The target was a phage protein from Vibrio, possibly a single domain of it.

Target sequence: MFEYIYEGTRHTDTSTDYMSKLGMTDEAIESILQQRDFELSRNYQLRSDAYKRESDPLYIEWQFELESGNSASDDYKKKWMDKVVEIKTRYPLPDGSA

Starting sequence of the 85-residue minibinder: MSLFLRIVKELFRKDESGEELTEEQERLIEENEDEFIELAAEVLALNKAGRAKAVIKKYDEIEEKYGLEFAFLFRDITYSMFFAQ

Backbone model:
Amino acid sequence: MFEYIYEGTRHTDTSTDYMSKLGMTDEAIESILQQRDFELSRNYQLRSDAYKRESDPLYIEWQFELESGNSASDDYKKKWMDKVVEIKTRYPLPDGSA
Amino acid sequence: MSLFLRIVKELFRKDESGEELTEEQERLIEENEDEFIELAAEVLALNKAGRAKAVIKKYDEIEEKYGLEFAFLFRDITYSMFFAQ
Repeated sequence: MFEYIYEGTRHTDTSTDYMSKLGMTDEAIESILQQRDFELSRNYQLRSDAYKRESDPLYIEWQFELESGNSASDDYKKKWMDKVVEIKTRYPLPDGSA
Repeated sequence: MSLFLRIVKELFRKDESGEELTEEQERLIEENEDEFIELAAEVLALNKAGRAKAVIKKYDEIEEKYGLEFAFLFRDITYSMFFAQ
């Protein structure tokens, strides 16, 4: 979950209505939204890079074994799936719940 | 809530990552539902045909055309579909 601090209190709600009710100026609201967008973009980039570097080779290997009729192709699928889950855990997204 | 969004939430629940959609991601899916469905059908067909490098290239093309946030969400949705196969 993206978090910000305003007047000493942690907040997670980035709706304009919520931040306006806290008394934030339009400039402060824009600054928080830019920070949120930057952090989300960074997490997307880190996870995307990890997929390209770490899990895509395993995906290719699984598909090759599957197409080759290897009876153990499910083991390669599991390797890829485990790496994807590991990457998601390493670079988690902010919690979307209220 | 659209049927497609309901399907995506169920897929994410089953894939064991524990990850939940953000409110912004739910909105993105709802606003672009037809696009997600059409692109997912293409990627699922490539995956079923064993064309792994074409799948990867398609993700790169989607990122270029629709931006990182859309492409990221799309990849995670289709990964959950692949896990379920």

The site was mostly helical. It offered aromatic and aliphatic surface at Y44, Y51, Y59, I60, W80, M81 and V84, interspersed with charges at R47, K52, D56 and K88. Every structure and binding effect described here was a computational prediction, not a measurement. In each round, a script made swaps in the incumbent, the best binder so far, and the variant was compared with it.

## Round 1: E69P and F82M

Together, E69P and F82M were predicted to be helpful, and the variant became the incumbent. Both lay in binder helix 4. Proline rested against target Y44, as glutamate had. Methionine kept the contact with target W80 and the backbone hydrogen bond to K77, but lost Y59. These contacts did not explain the gain.

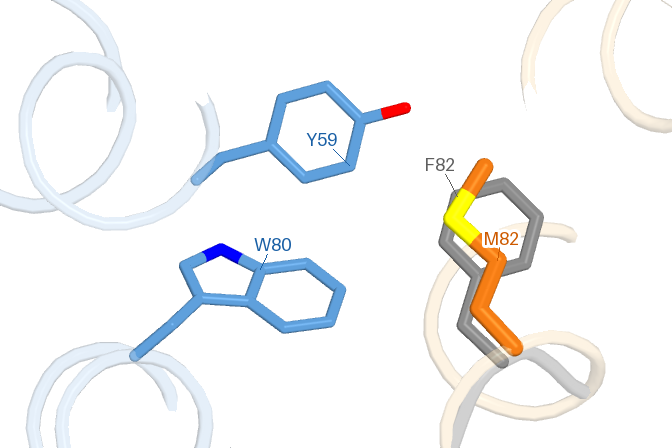
F82M beside target Y59 and W80, with the old side chain gray, the new one orange and target residues blue. Only one of the repeated predictions is pictured each time, with dashes for its possible hydrogen bonds; a bond that most other predictions lack is treated as absent in the text.

## Round 2: Y79F

Y79F was predicted to weaken binding. In helix 4, phenylalanine met the same target residues as tyrosine: Y51, W80 and V84. The missing hydroxyl may have suited the polar surroundings, though no lost hydrogen bond was identified.

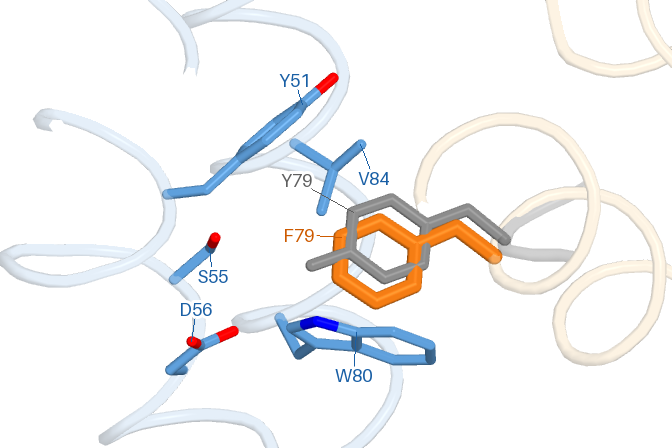
Y79F with target Y51, D56, W80 and V84.

## Round 3: V55I

With V55I, predicted affinity decreased sharply. This helix 3 position still touched target Y59, but neighboring binder I56 no longer did. The extra carbon probably disturbed a tight fit around the ring.

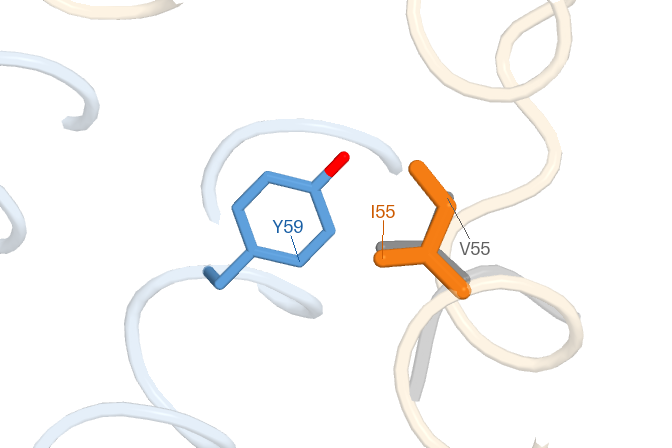
V55I next to target Y59.

## Round 4: Y79D and A84S

The variant carrying Y79D and A84S ranked lower. Aspartate lost target Y51 and only grazed W80 and V84, while binder position 84 made no lasting contact before or after. Removing the ring from its hydrophobic neighbors seemed the likelier cause.

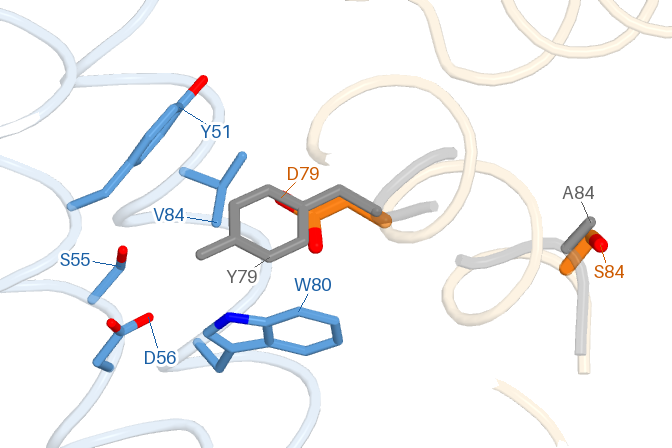
Y79D among target Y51, W80 and V84.

## Round 5: A52S and F72K

A52S with F72K was predicted to be very harmful, and the binder could not be placed reliably. The alanine had nestled against target Y59, I60 and Q63, and the phenylalanine against Y44, R47 and L93. Both swaps made packing positions more polar, and lysine may have been repelled by target R47.

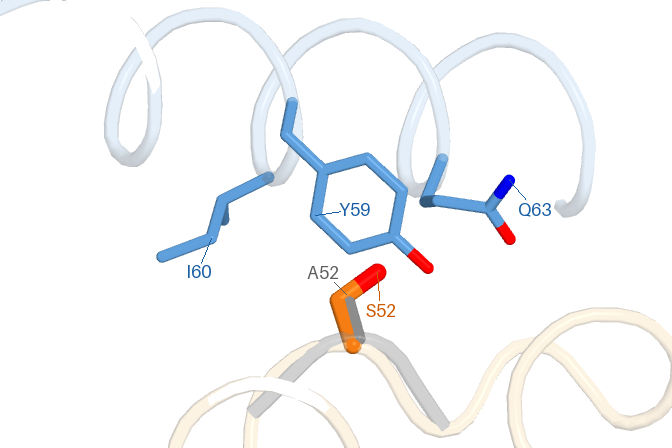
A52S overlaid on the earlier pose, with target Y59, I60 and Q63.

## Round 6: P69D and Y79D

Predicted affinity decreased with P69D and Y79D. Binder position 69 stayed against target Y44, whereas D79 again lost Y51 and scarcely reached W80 and V84. The repeated pattern pointed to the missing tyrosine, without isolating it.

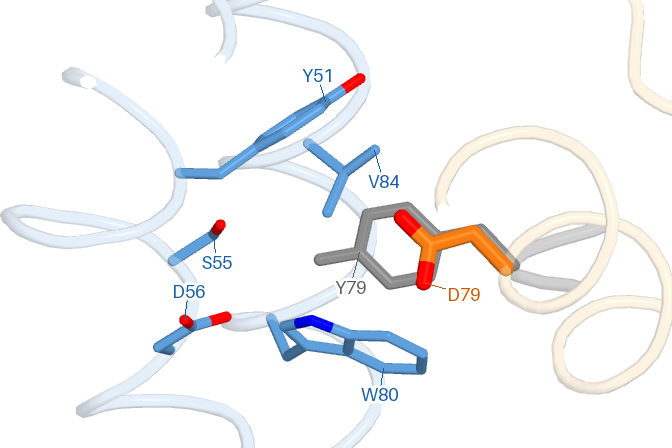
Y79D facing target Y51, W80 and V84.

## Round 7: Q25E and M82K

Q25E plus M82K ranked far lower, leaving the binding mode uncertain. The glutamine, in helix 2, had only brushed target Y44 and L93. The methionine had lain against W80, where lysine's charge may have been unwelcome near target K77, but either swap could have been responsible.

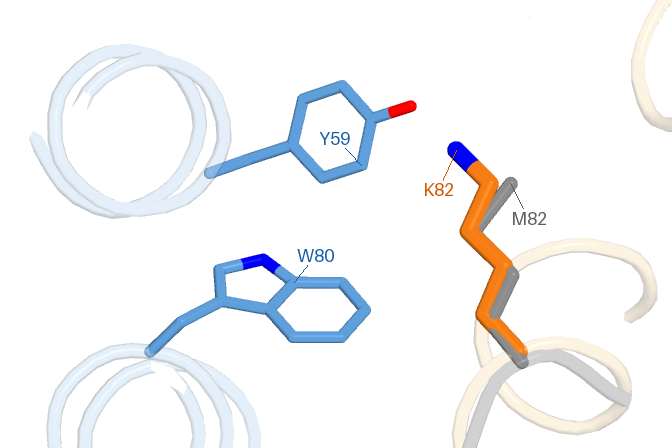
M82K near target Y59 and W80.

## Round 8: T22W and V55L

T22W and V55L were predicted to weaken binding greatly, and no dependable pose emerged. The loop threonine had hardly reached target P94 and D95. Leucine, like isoleucine earlier, enlarged the valine facing target Y59, which again suggested crowding, although the bulky tryptophan may have contributed.

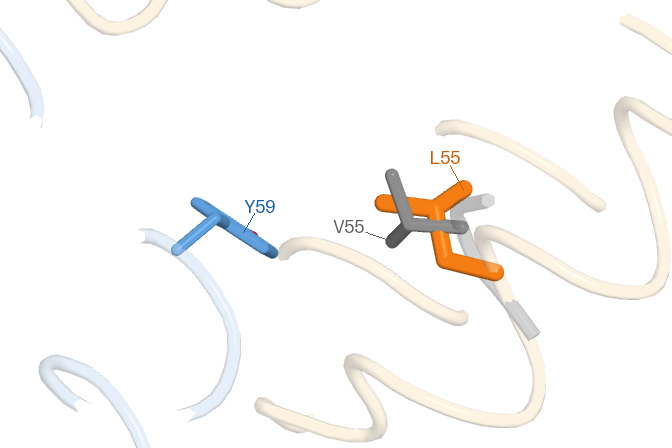
V55L beside target Y59.

## Round 9: A52M

A52M alone was predicted to be very harmful, and the complex became uncertain. Alanine's methyl group had fitted between helix 3 and target Y59, I60 and Q63. A long side chain there probably held the surfaces apart.

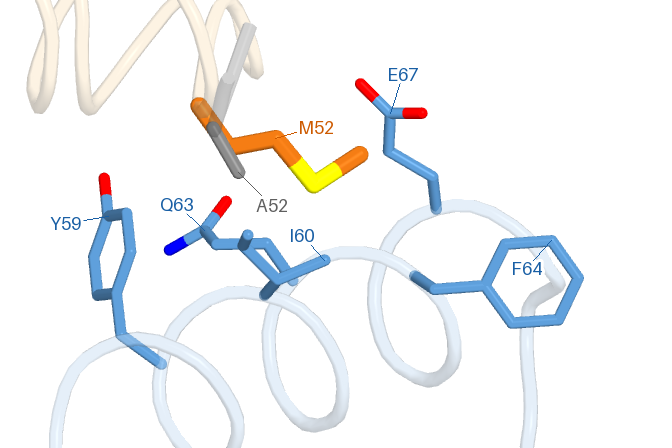
A52M with target Y59, I60, Q63, F64 and E67.

## Round 10: E63N and M82L

Predicted affinity decreased steeply with E63N and M82L, and no placement was trustworthy. Neutral asparagine could not reproduce the salt bridge from helix 3 to target K52, and branched leucine might have fitted W80 less well than methionine. Their effects could not be separated.

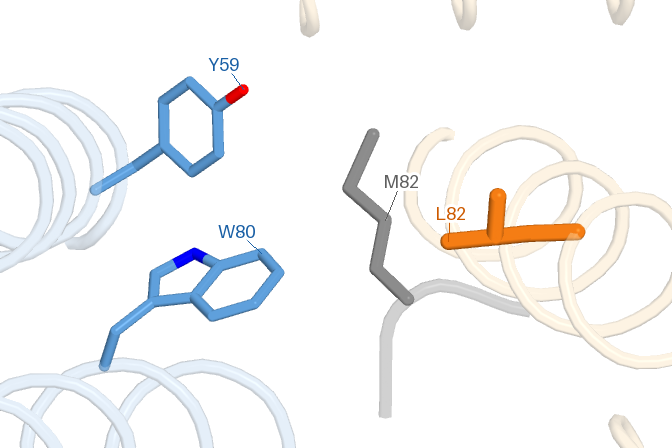
M82L overlaid on the earlier pose, with target Y59 and W80.

## Round 11: R75M

R75M ranked far lower and gave no credible pose. This helix 4 arginine had lain against target Y51 while forming a salt bridge with D56. Methionine could offer packing but no charge, so the ion pair was probably important.

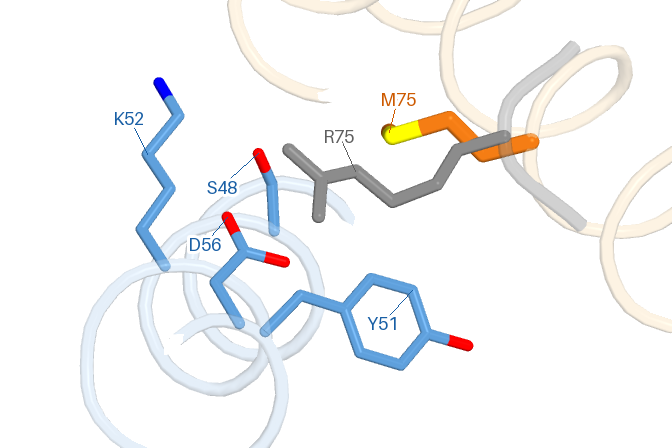
R75M among target S48, Y51, K52 and D56.

## Round 12: E63R and Q85Y

E63R with Q85Y was predicted to weaken binding severely, and the binder's position was unresolved. The terminal glutamine had only skimmed target K77. Arginine put a positive charge where glutamate had paired with target K52, making repulsion a plausible cause.

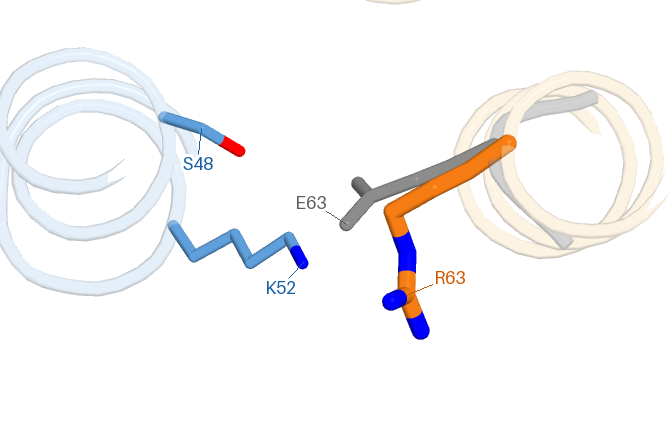
E63R overlaid on the earlier pose, with target S48 and K52.

## Round 13: E19K and D60L

The pair E19K and D60L ranked far lower, again without a reliable complex. Binder E19, in a loop, had paired with target R47 and touched L93, while binder D60 had been marginally near K52. Both swaps removed acids from beside positive target residues, and the charge reversal probably cost more.

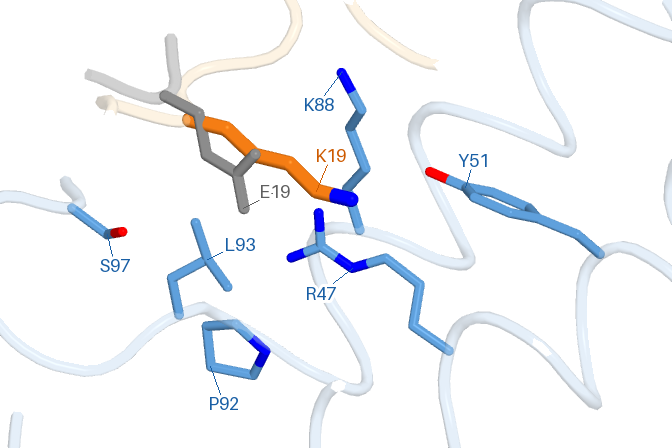
E19K overlaid on the earlier pose, with target R47, K88 and L93.

## Round 14: N47H and F83M

N47H together with F83M was predicted to be harmful. In helix 2, histidine kept the hydrogen bond to target Y59, lost the one to Q63, and added packing against Y59 and W62. Methionine retained target W80, M81 and V84, though it may have covered them less well than a flat ring.

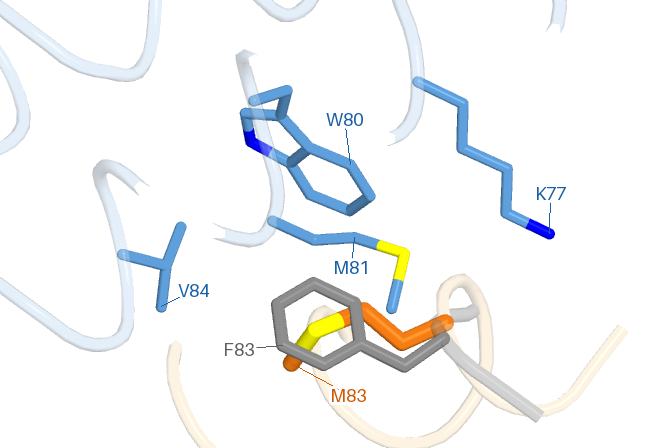
F83M with target K77, W80, M81 and V84.

## Round 15: G18S and I56L

G18S and I56L were predicted to be harmless, ranking about level with the incumbent, which stayed. Leucine preserved the packing against target D56, Y59 and I60. The loop serine just reached target K88, whose salt bridge moved from binder D15 to binder D76.

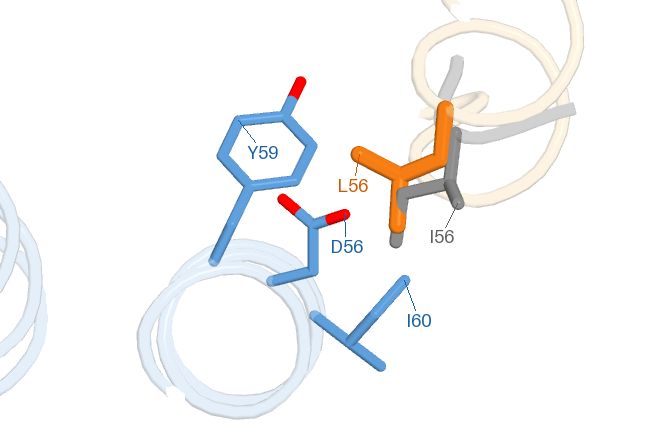
I56L against target D56, Y59 and I60.

## Round 16: E20H

E20H left predicted affinity essentially unchanged and was not kept. Neither side chain at this loop position engaged the target consistently, which probably explained the indifference.

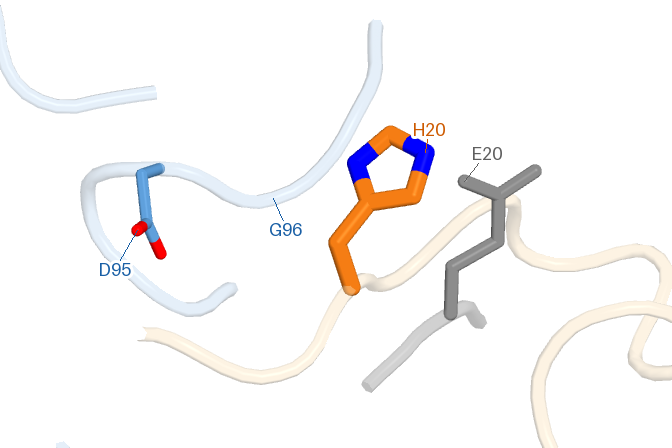
E20H near target D95 and G96.

## Round 17: I56V and M82E

I56V combined with M82E ranked lower. The shorter valine held target D56 and I60 but lost Y59. Glutamate kept methionine's contacts with target W80 and K77, yet placed a charge against an aromatic surface. Either change might have cost binding in the model.

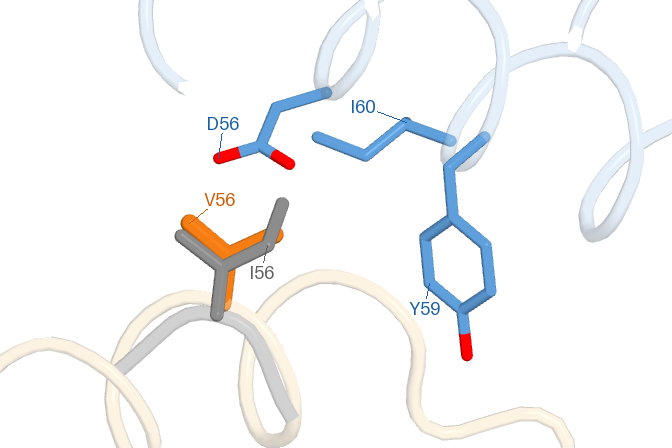
I56V with target D56, Y59 and I60.

## Round 18: N47H and D76E

N47H and D76E were predicted to strengthen binding, and both entered the incumbent. Histidine again hydrogen-bonded to target Y59 and lay against Y59 and W62. In helix 4, the longer glutamate kept the salt bridge to target R47 and hydrogen bond to Y51, while adding Y51 packing and a salt bridge to K88. Since N47H also appeared in round 14, its partner swap evidently mattered, but neither was tested alone.

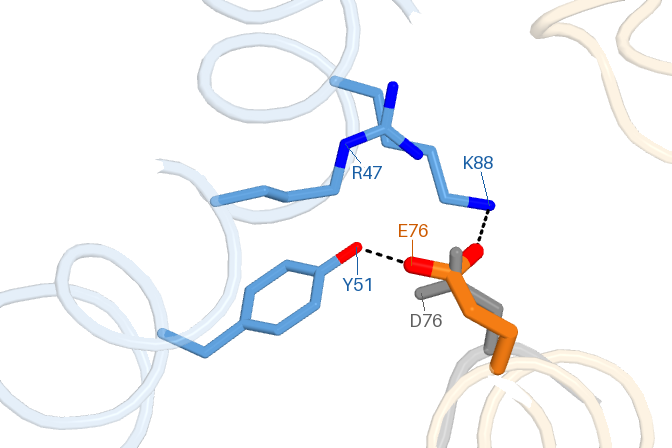
D76E with target R47, Y51 and K88.

## Round 19: F72I

With F72I, predicted affinity increased, and the swap was kept. Isoleucine retained target Y44 and R47 and traded L93 for S48 and Y51, while binder E63 gained a hydrogen bond to S48. The smaller side chain may have seated helix 4 better, even though binder E76 lost its salt bridge to target K88 and binder E16 approached the like-charged target D82.

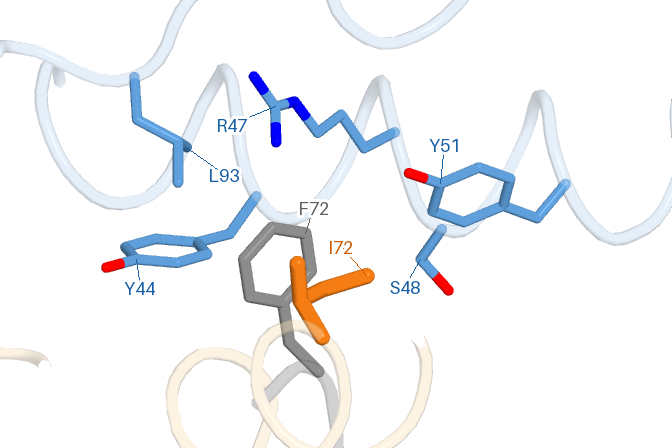
F72I among target Y44, R47, S48, Y51 and L93.

## What the target wanted

The best design carried N47H, E69P, F72I, D76E and F82M. It ranked far higher than the start, and its interface was predicted with confidence.

Final sequence: MSLFLRIVKELFRKDESGEELTEEQERLIEENEDEFIELAAEVLALHKAGRAKAVIKKYDEIEEKYGLPFAILFREITYSMMFAQ

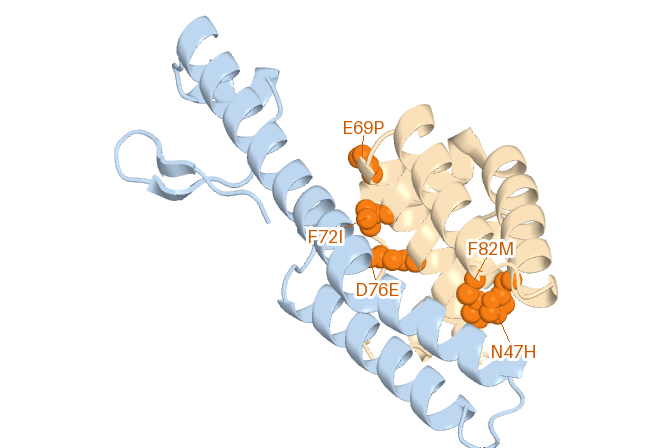
The final complex, target pale blue and binder pale orange, with side chains that differ from the start as orange spheres.

Around target Y59, the predictions favored a close fit from helix 3: small side chains at binder A52 and V55, with isoleucine or leucine at 56. Binder H47 suited the neighboring target W62, at least when accompanied by E76. Along helix 4, they favored isoleucine at 72 between target Y44 and Y51, tyrosine at 79, and M82 and F83 against target W80.

The preferred charges were complementary: binder R75 opposite target D56, binder E63 opposite K52, and binder E19 and E76 near R47 and K88. The changes to avoid were extra bulk at binder 52 or 55, removal of the hydroxyl at 79, and loss of the arginine at 75. Evidence from paired swaps also argued against charges at binder 72, 79 or 82, replacing the ring at 83, and giving up the acids at 19 or 63.